Biochemist: Our target is a eukaryotic protein containing a glucosyltransferase 24 catalytic domain: MFLDVLFPLDVRKMIYVDADQIVLTDLMELMELDLGGAPYGFTPFCDSRTSMEGFRFWKKGYWANHLAGRKYHISALYVIDLVKFRQIAAGDRLRGQYQGLSSDPNSLSNLDQDLPNNMIHQVRIKSLPQEWLWCETWCDDASKPYAKTIDLVS

The starting design is a 75-residue minibinder: QRRILSSWEVSDDGLTIRAEQFADDDNPVIFFVIEEGGKPTAAILLAASRLLDDAELRRLLRLFLRAVRRRRRRQ

Structure prediction before any mutation:
Amino acid sequence: MFLDVLFPLDVRKMIYVDADQIVLTDLMELMELDLGGAPYGFTPFCDSRTSMEGFRFWKKGYWANHLAGRKYHISALYVIDLVKFRQIAAGDRLRGQYQGLSSDPNSLSNLDQDLPNNMIHQVRIKSLPQEWLWCETWCDDASKPYAKTIDLVS
Amino acid sequence: QRRILSSWEVSDDGLTIRAEQFADDDNPVIFFVIEEGGKPTAAILLAASRLLDDAELRRLLRLFLRAVRRRRRRQ
Repeated sequence: MFLDVLFPLDVRKMIYVDADQIVLTDLMELMELDLGGAPYGFTPFCDSRTSMEGFRFWKKGYWANHLAGRKYHISALYVIDLVKFRQIAAGDRLRGQYQGLSSDPNSLSNLDQDLPNNMIHQVRIKSLPQEWLWCETWCDDASKPYAKTIDLVS
Repeated sequence: QRRILSSWEVSDDGLTIRAEQFADDDNPVIFFVIEEGGKPTAAILLAASRLLDDAELRRLLRLFLRAVRRRRRRQ
């Protein structure tokens, strides 16, 4: 949440990778990926394992309504364009929403992941290609050979 | 191939951050690994517009260490 104030202004981009990820390619490919003007990029939950459709909680209820056809994204791997992030004051926007959500015991249950998805209309997400987070739970087996990272936990 | 230009490590109360600064096609890159209790829990890669000197990197590591500790106390 403090990424815009934590790093010196000379730091232009950041990639975060959770330890439960297997990295199969050079992360500099992700560093160089065009975010299309978005302040950050996250990988969506994978849709290709159709047997899991009934468990995709983000396609029902609050999230289906809130996302309005946009995807629900995973926080285990992401890239931030810090120049753009600072330009649009994304840090202040996210911190403000976090304070509101964290004070409500009935609010979203996974704030680290839920916050970027909740803010998707104010702080745009570049949906990363699905190869940047393959997992056995949500992705079909046919896509596995193309994976650049694999999530061991989902 | 990448050449490591400098490396640092900061530890406090079971939390360790290891950092390497290197160049990739003339772009300075800093690679961090965060460890808790000797186990890696995250990795961070930063692209910078210039090389950071030792003092700048040590300051960044200590600020990062404090931010990670603050976040964990709230969990």

How does it sit?

Structural biologist: Its fourth strand pairs, backbone to backbone, with the target strand running from Arg12 to Asp18, while its helix rests against the target's Leu6 and Phe7. All structures and outcomes here are computed predictions, plausible but untested by experiment.

Biochemist: Each step mutates the template, the best binder so far. Let's say three-letter residues belong to the target unless we assign them to the binder. What happens with A42V+L60W?

Structural biologist: The alanine touches Tyr16, and the leucine Phe7. The variant is a poorer predicted binder, and the model cannot place it reliably. Both side chains grow, so crowding is possible.

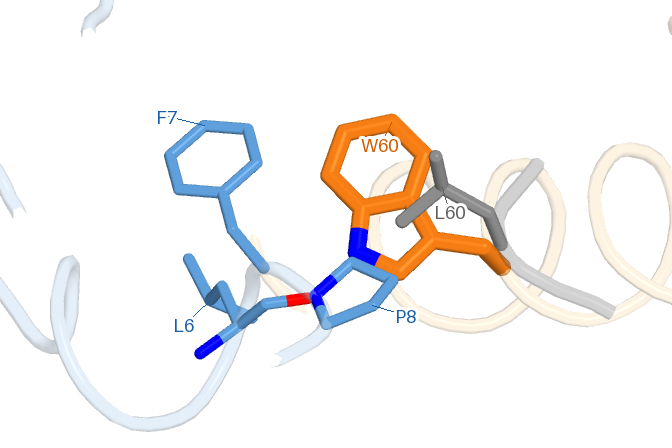
L60W beside target Leu6, Phe7 and Pro8, with the old side chain gray, the new one orange and target residues blue. Each close-up shows one of several predicted models, with close polar atoms joined by dashes; the discussion ignores those that don't recur across predictions.

Biochemist: And D24I+A42L+L46G+S49Q?

Structural biologist: Binder Asp24 touches Met28, binder Ala42 meets Tyr16, the leucine covers Phe7, Val11 and Met14, and the serine hydrogen-bonds to Asp10. By the model, binding becomes far less likely. No dependable placement emerges. Glycine probably leaves a hydrophobic patch uncovered, though any of the four could contribute.

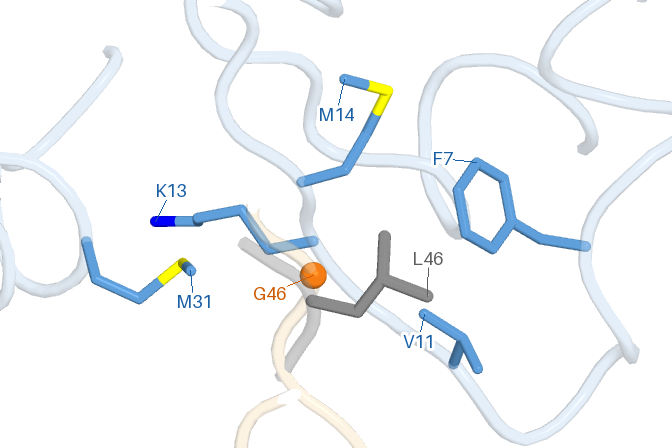
L46G near target Phe7, Val11 and Met14.

Biochemist: What about D24F+I44E+A48D+S49K?

Structural biologist: Besides the same aspartate and serine, this replaces an isoleucine against Met14 and an alanine grazing Asp10 through Arg12. It is a much poorer predicted binder, with no trustworthy fit. Burying acidic side chains along the pairing strand may cost too much lost hydration.

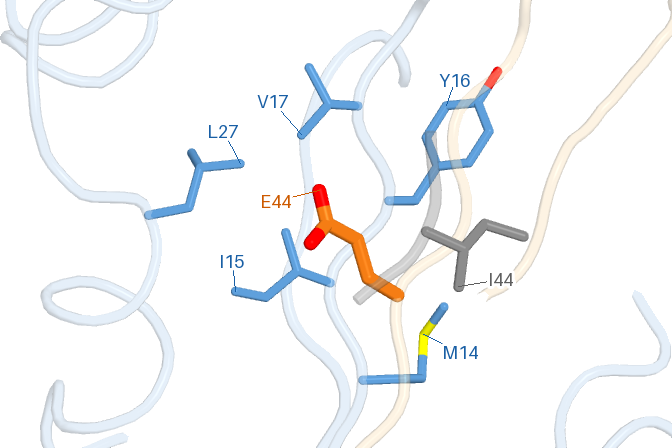
I44E near target Met14, Ile15 and Tyr16.

Biochemist: How does G37N+I44Q+L45V+L46F fare?

Structural biologist: The glycine has no steady partner, and the isoleucine touches Met14. Binder Leu45 meets Ile15, Leu27 and Met31, while binder Leu46 covers the Phe7 patch. The model finds this variant less likely to bind and leaves its position uncertain. Polar glutamine may suit Met14 badly.

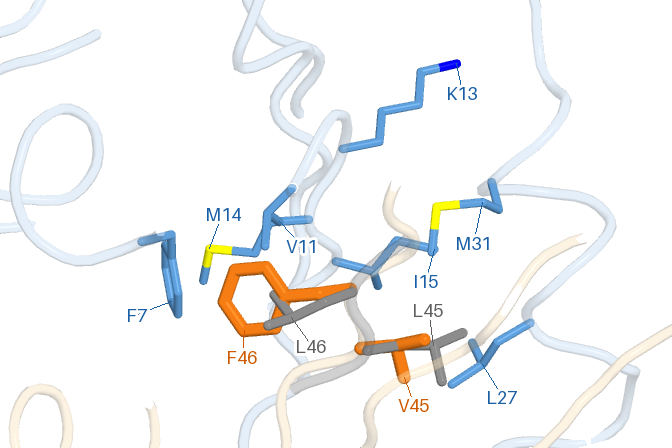
L45V+L46F overlaid on the template's pose, near target Phe7, Met14, Ile15 and Met31.

Biochemist: And R50M+L60I?

Structural biologist: The arginine forms a salt bridge with Asp10, and the leucine touches Phe7. The result is a poorer predicted binder that cannot be placed with confidence. Losing the charge or putting a β-branched residue in the helix could be responsible.

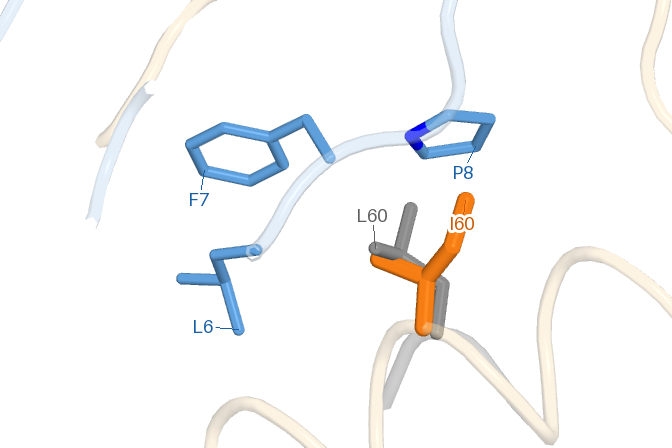
L60I overlaid on the template's pose, near target Leu6, Phe7 and Pro8.

Biochemist: What does A47L+L52R do?

Structural biologist: The alanine makes backbone hydrogen bonds with Arg12 and Lys13 and touches Met31; the leucine has no steady contact. This is a far better predicted binder and becomes the template. Binder Leu47 keeps those contacts and also leans against Arg12 and Lys13. Binder Arg52 lies against Pro8 and bridges to Asp10, while binder Arg50 loses its bridge. Fuller packing and a better placed charge may secure this end of the strand, but their contributions cannot be separated.

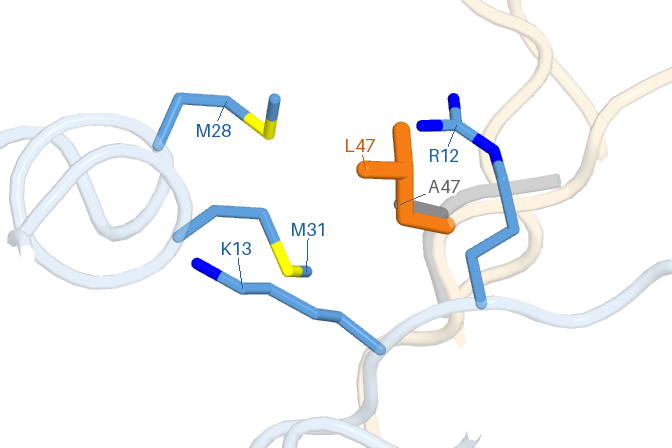
A47L near target Arg12, Lys13 and Met31.

Biochemist: From there, L47F+S49M+R52K+F64M?

Structural biologist: That changes the new leucine by Met31, the serine and arginine holding Asp10, and a phenylalanine against Leu6 and Phe7. The model rates it far less likely to bind and finds no convincing arrangement. A ring may be too bulky at position 47, and lysine may not reproduce arginine's hydrogen bonding.

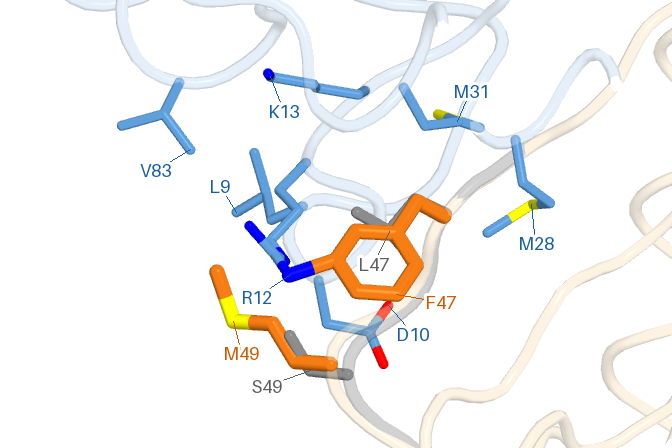
L47F+S49M near target Asp10, Arg12, Lys13 and Met31.

Biochemist: And R2A+A43G+R52Q+F64G?

Structural biologist: The arginines bridge to Asp26 and Asp10 respectively, the alanine's backbone pairs with Val17, and the phenylalanine meets Leu6 and Phe7. A much poorer predicted binder results, without a reliable placement. Both charges disappear, and the glycines probably loosen strand and helix.

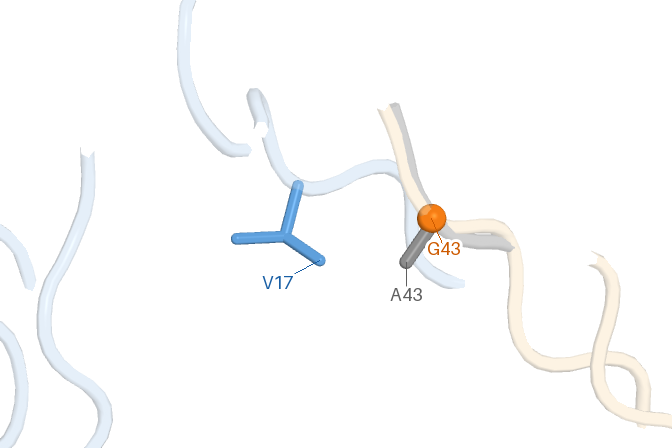
A43G beside target Val17.

Biochemist: What about A48Q+R50A+R52E+L63A?

Structural biologist: The alanine's backbone hydrogen-bonds to Arg12. Binder Arg50 only brushes Asp10, binder Arg52 bridges to it, and the leucine grazes Leu6. Binding is far less likely by the model, which settles on no clear complex. Glutamate at position 52 plausibly turns attraction to Asp10 into repulsion.

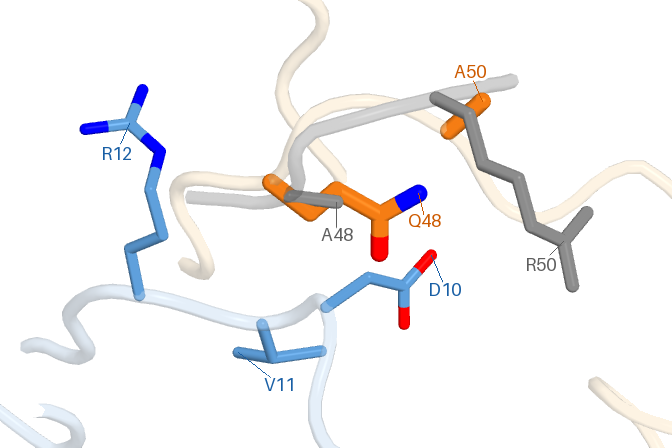
A48Q+R50A near target Asp10, Val11 and Arg12.

Biochemist: How about A43R+I44V+A48I+F64V?

Structural biologist: The alanines use their backbones to hold Val17 and Arg12, the isoleucine touches Met14 and Tyr16, and the phenylalanine Leu6 and Phe7. This step yields a better predicted binder, which becomes the template.

Binder Arg43 keeps the strand pairing and adds hydrogen bonds to the backbone of Asp18, Ala19 and Gln21. Both valines touch Phe2, with binder Val44 still against Met14, and binder Ile48 meets Val11. In the helix, binder Leu63 gains Phe7 and binder Arg71 bridges to Asp112. The arginine may pin the strand's other end while the smaller valines make room for Phe2, though no mutation is isolated.

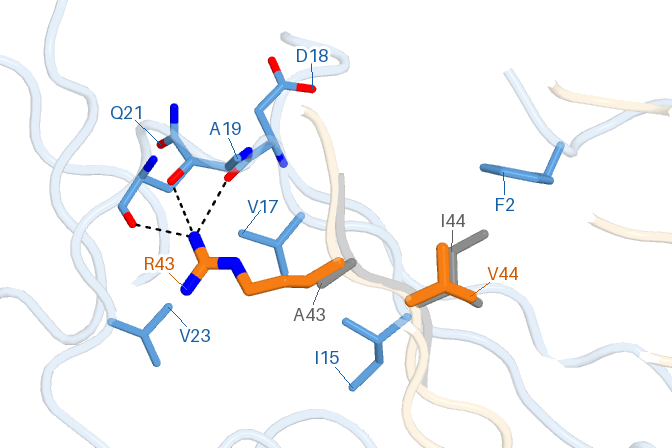
A43R+I44V near target Phe2, Val17, Asp18, Ala19 and Gln21.

Biochemist: On that template, W8Y+G37N+L45I+L63A?

Structural biologist: The tryptophan and glycine lack steady contacts. Binder Leu45 touches Met31, and binder Leu63 meets Val5 and Phe7. The model finds binding about equally likely, so the template stays. The isoleucine keeps Met31 and adds Leu27, while the alanine retains only Val5. Gains and losses may offset each other.

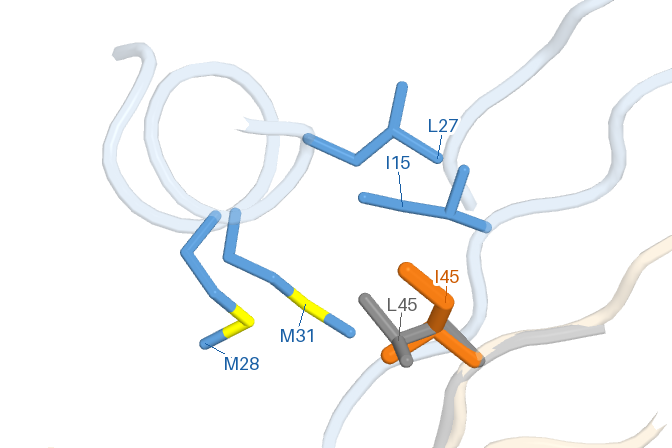
L45I near target Ile15, Leu27 and Met31.

Biochemist: And T41V+S49D?

Structural biologist: The threonine's backbone pairs with Ala19, and the serine hydrogen-bonds to Asp10. As a predicted binder it is much the same, and neither mutation is kept. Both backbone pairings survive. The aspartate bridges to Arg12 but loses serine's side-chain bond to the Asp10 backbone, perhaps an even trade.

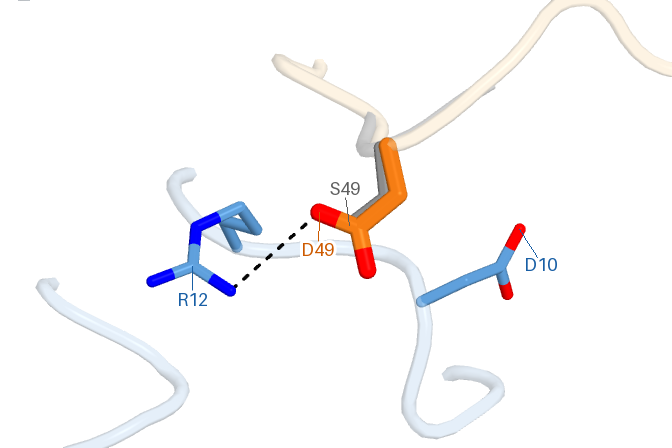
S49D beside target Asp10 and Arg12.

Biochemist: What does A42E+I48M+R50K+R71F do?

Structural biologist: In order, the old residues touch Tyr16, touch Val11, brush Asp10 and bridge to Asp112. The variant is less likely to bind, by the model. The first three keep their partners, but phenylalanine exchanges the salt bridge for contact with Met1, and binder Val44 loses Phe2 and Met14. Those losses, or a charge against Tyr16, could explain it.

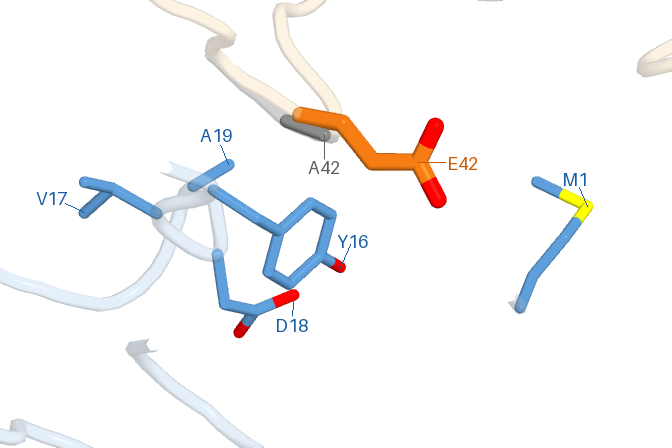
A42E near target Met1, Tyr16 and Asp18.

Biochemist: What about D26N+A67F?

Structural biologist: The binder's aspartate has no steady partner, and its alanine touches Phe2. This comes out a poorer predicted binder. The new ring reaches Leu3, Leu6, Met14 and Tyr16, yet neither it nor binder Ile34 holds Phe2, and binder Arg43 loses its bond to Asp18. The ring may displace Phe2, so more contacts need not mean a better fit.

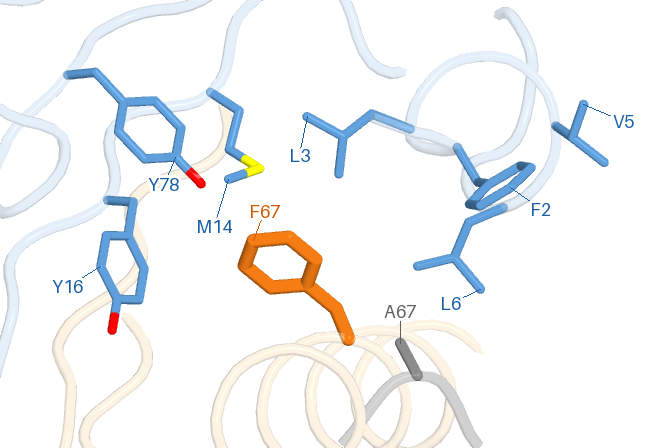
A67F among target Phe2, Leu3, Leu6, Met14 and Tyr16.

Biochemist: And V44N+L45V+L47T+L63E?

Structural biologist: The valine touches Phe2 and Met14, both strand leucines meet Met31, binder Leu47 also lies against Lys13, and the helix leucine covers Val5 and Phe7. By the model, this design is far less likely to bind. Strand pairing and the Met31 contacts persist, and threonine adds a bond to the Lys13 backbone. However, asparagine only skims the target and glutamate has no steady contact. Backbone pairing apparently cannot make up for lost hydrophobic packing.

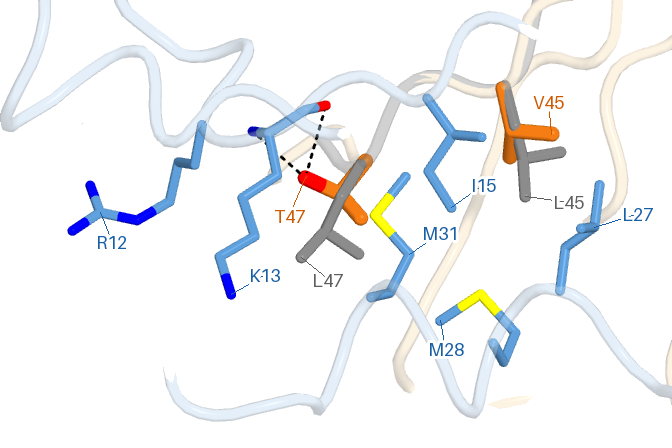
L47T+L45V near target Lys13, Ile15 and Met31.

Biochemist: How does T41V+L46F fare?

Structural biologist: The threonine pairs with Ala19, and the leucine covers Phe7, Val11 and Met14. The modelled likelihood of binding is essentially unchanged, and the template stands. Both new residues keep those partners, although binder Ile34 loses Phe2 and binder Val44 loses Met14. The patch seems to accept either large hydrophobic side chain.

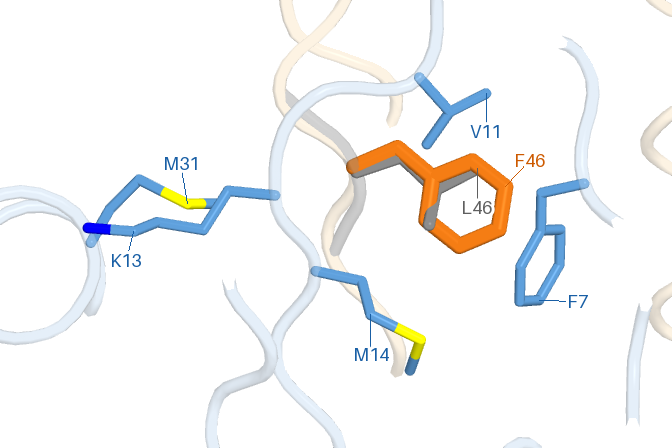
L46F near target Phe7, Val11 and Met14.

Biochemist: And V44L+A67F?

Structural biologist: Both old residues touch Phe2, and the valine also meets Met14. The pair makes a poorer predicted binder. Leucine contacts Met14 and Tyr16, and the ring again reaches Leu3, Leu6, Met14 and Tyr16. Neither holds Phe2, and binder Leu63 loses Val5 and Phe7. Bulk at position 67 is the common suspect, though A67F never appears alone.

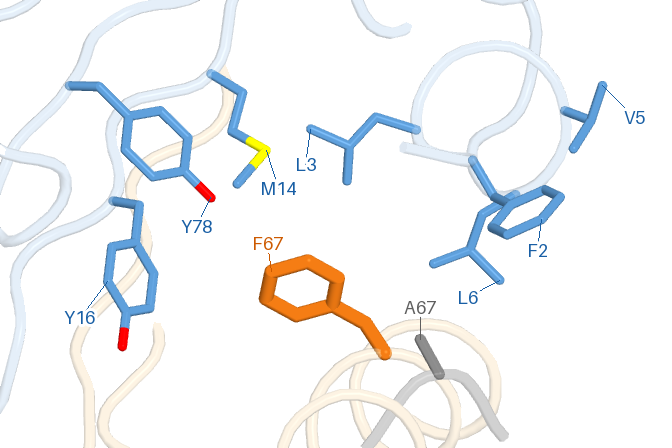
A67F near target Phe2, Val5, Leu6 and Tyr16.

Biochemist: Which design is best overall?

Structural biologist: The one carrying A43R+I44V+A47L+A48I+L52R+F64V, a far better predicted binder than the start, with a confidently modelled interface: QRRILSSWEVSDDGLTIRAEQFADDDNPVIFFVIEEGGKPTARVLLLISRLRDDAELRRLLRLVLRAVRRRRRRQ

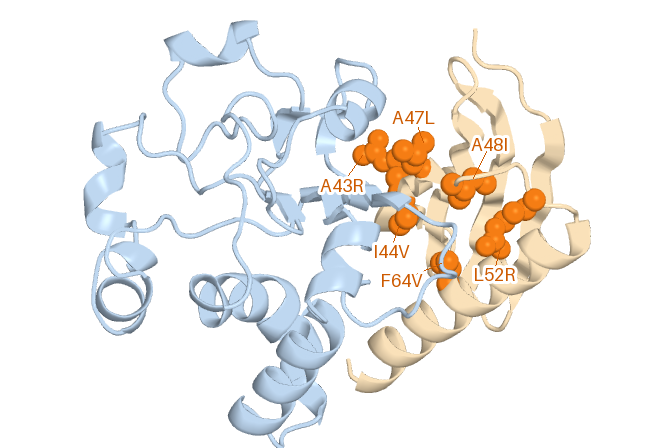
The final complex, with the target pale blue, the binder pale orange and side chains that differ from the start as orange spheres.

Biochemist: So what does this target want from a binder?

Structural biologist: The predictions favor a binder strand whose backbone pairs with the target through positions 41, 43, 45 and 47, supported by hydrophobic side chains. That means valine at 44 against Phe2 and Met14, leucine or phenylalanine at 46 over Phe7 and Val11, leucines at 45 and 47 against Met31, and isoleucine at 48 by Val11. Arginines anchor the ends, with position 43 reaching the backbone around Ala19 and position 52 pairing with Asp10.

On the binder's helix, they favor leucines at 60 and 63 beside Phe7, small residues at 64 and 67 around Phe2, and arginines at 70 and 71 facing Asp4 and Asp112. They disfavor designs with polar residues at 44, glycine within the interface, a negative charge at 52 or a ring at 67. Because the mutations come in groups, each of these preferences remains an inference.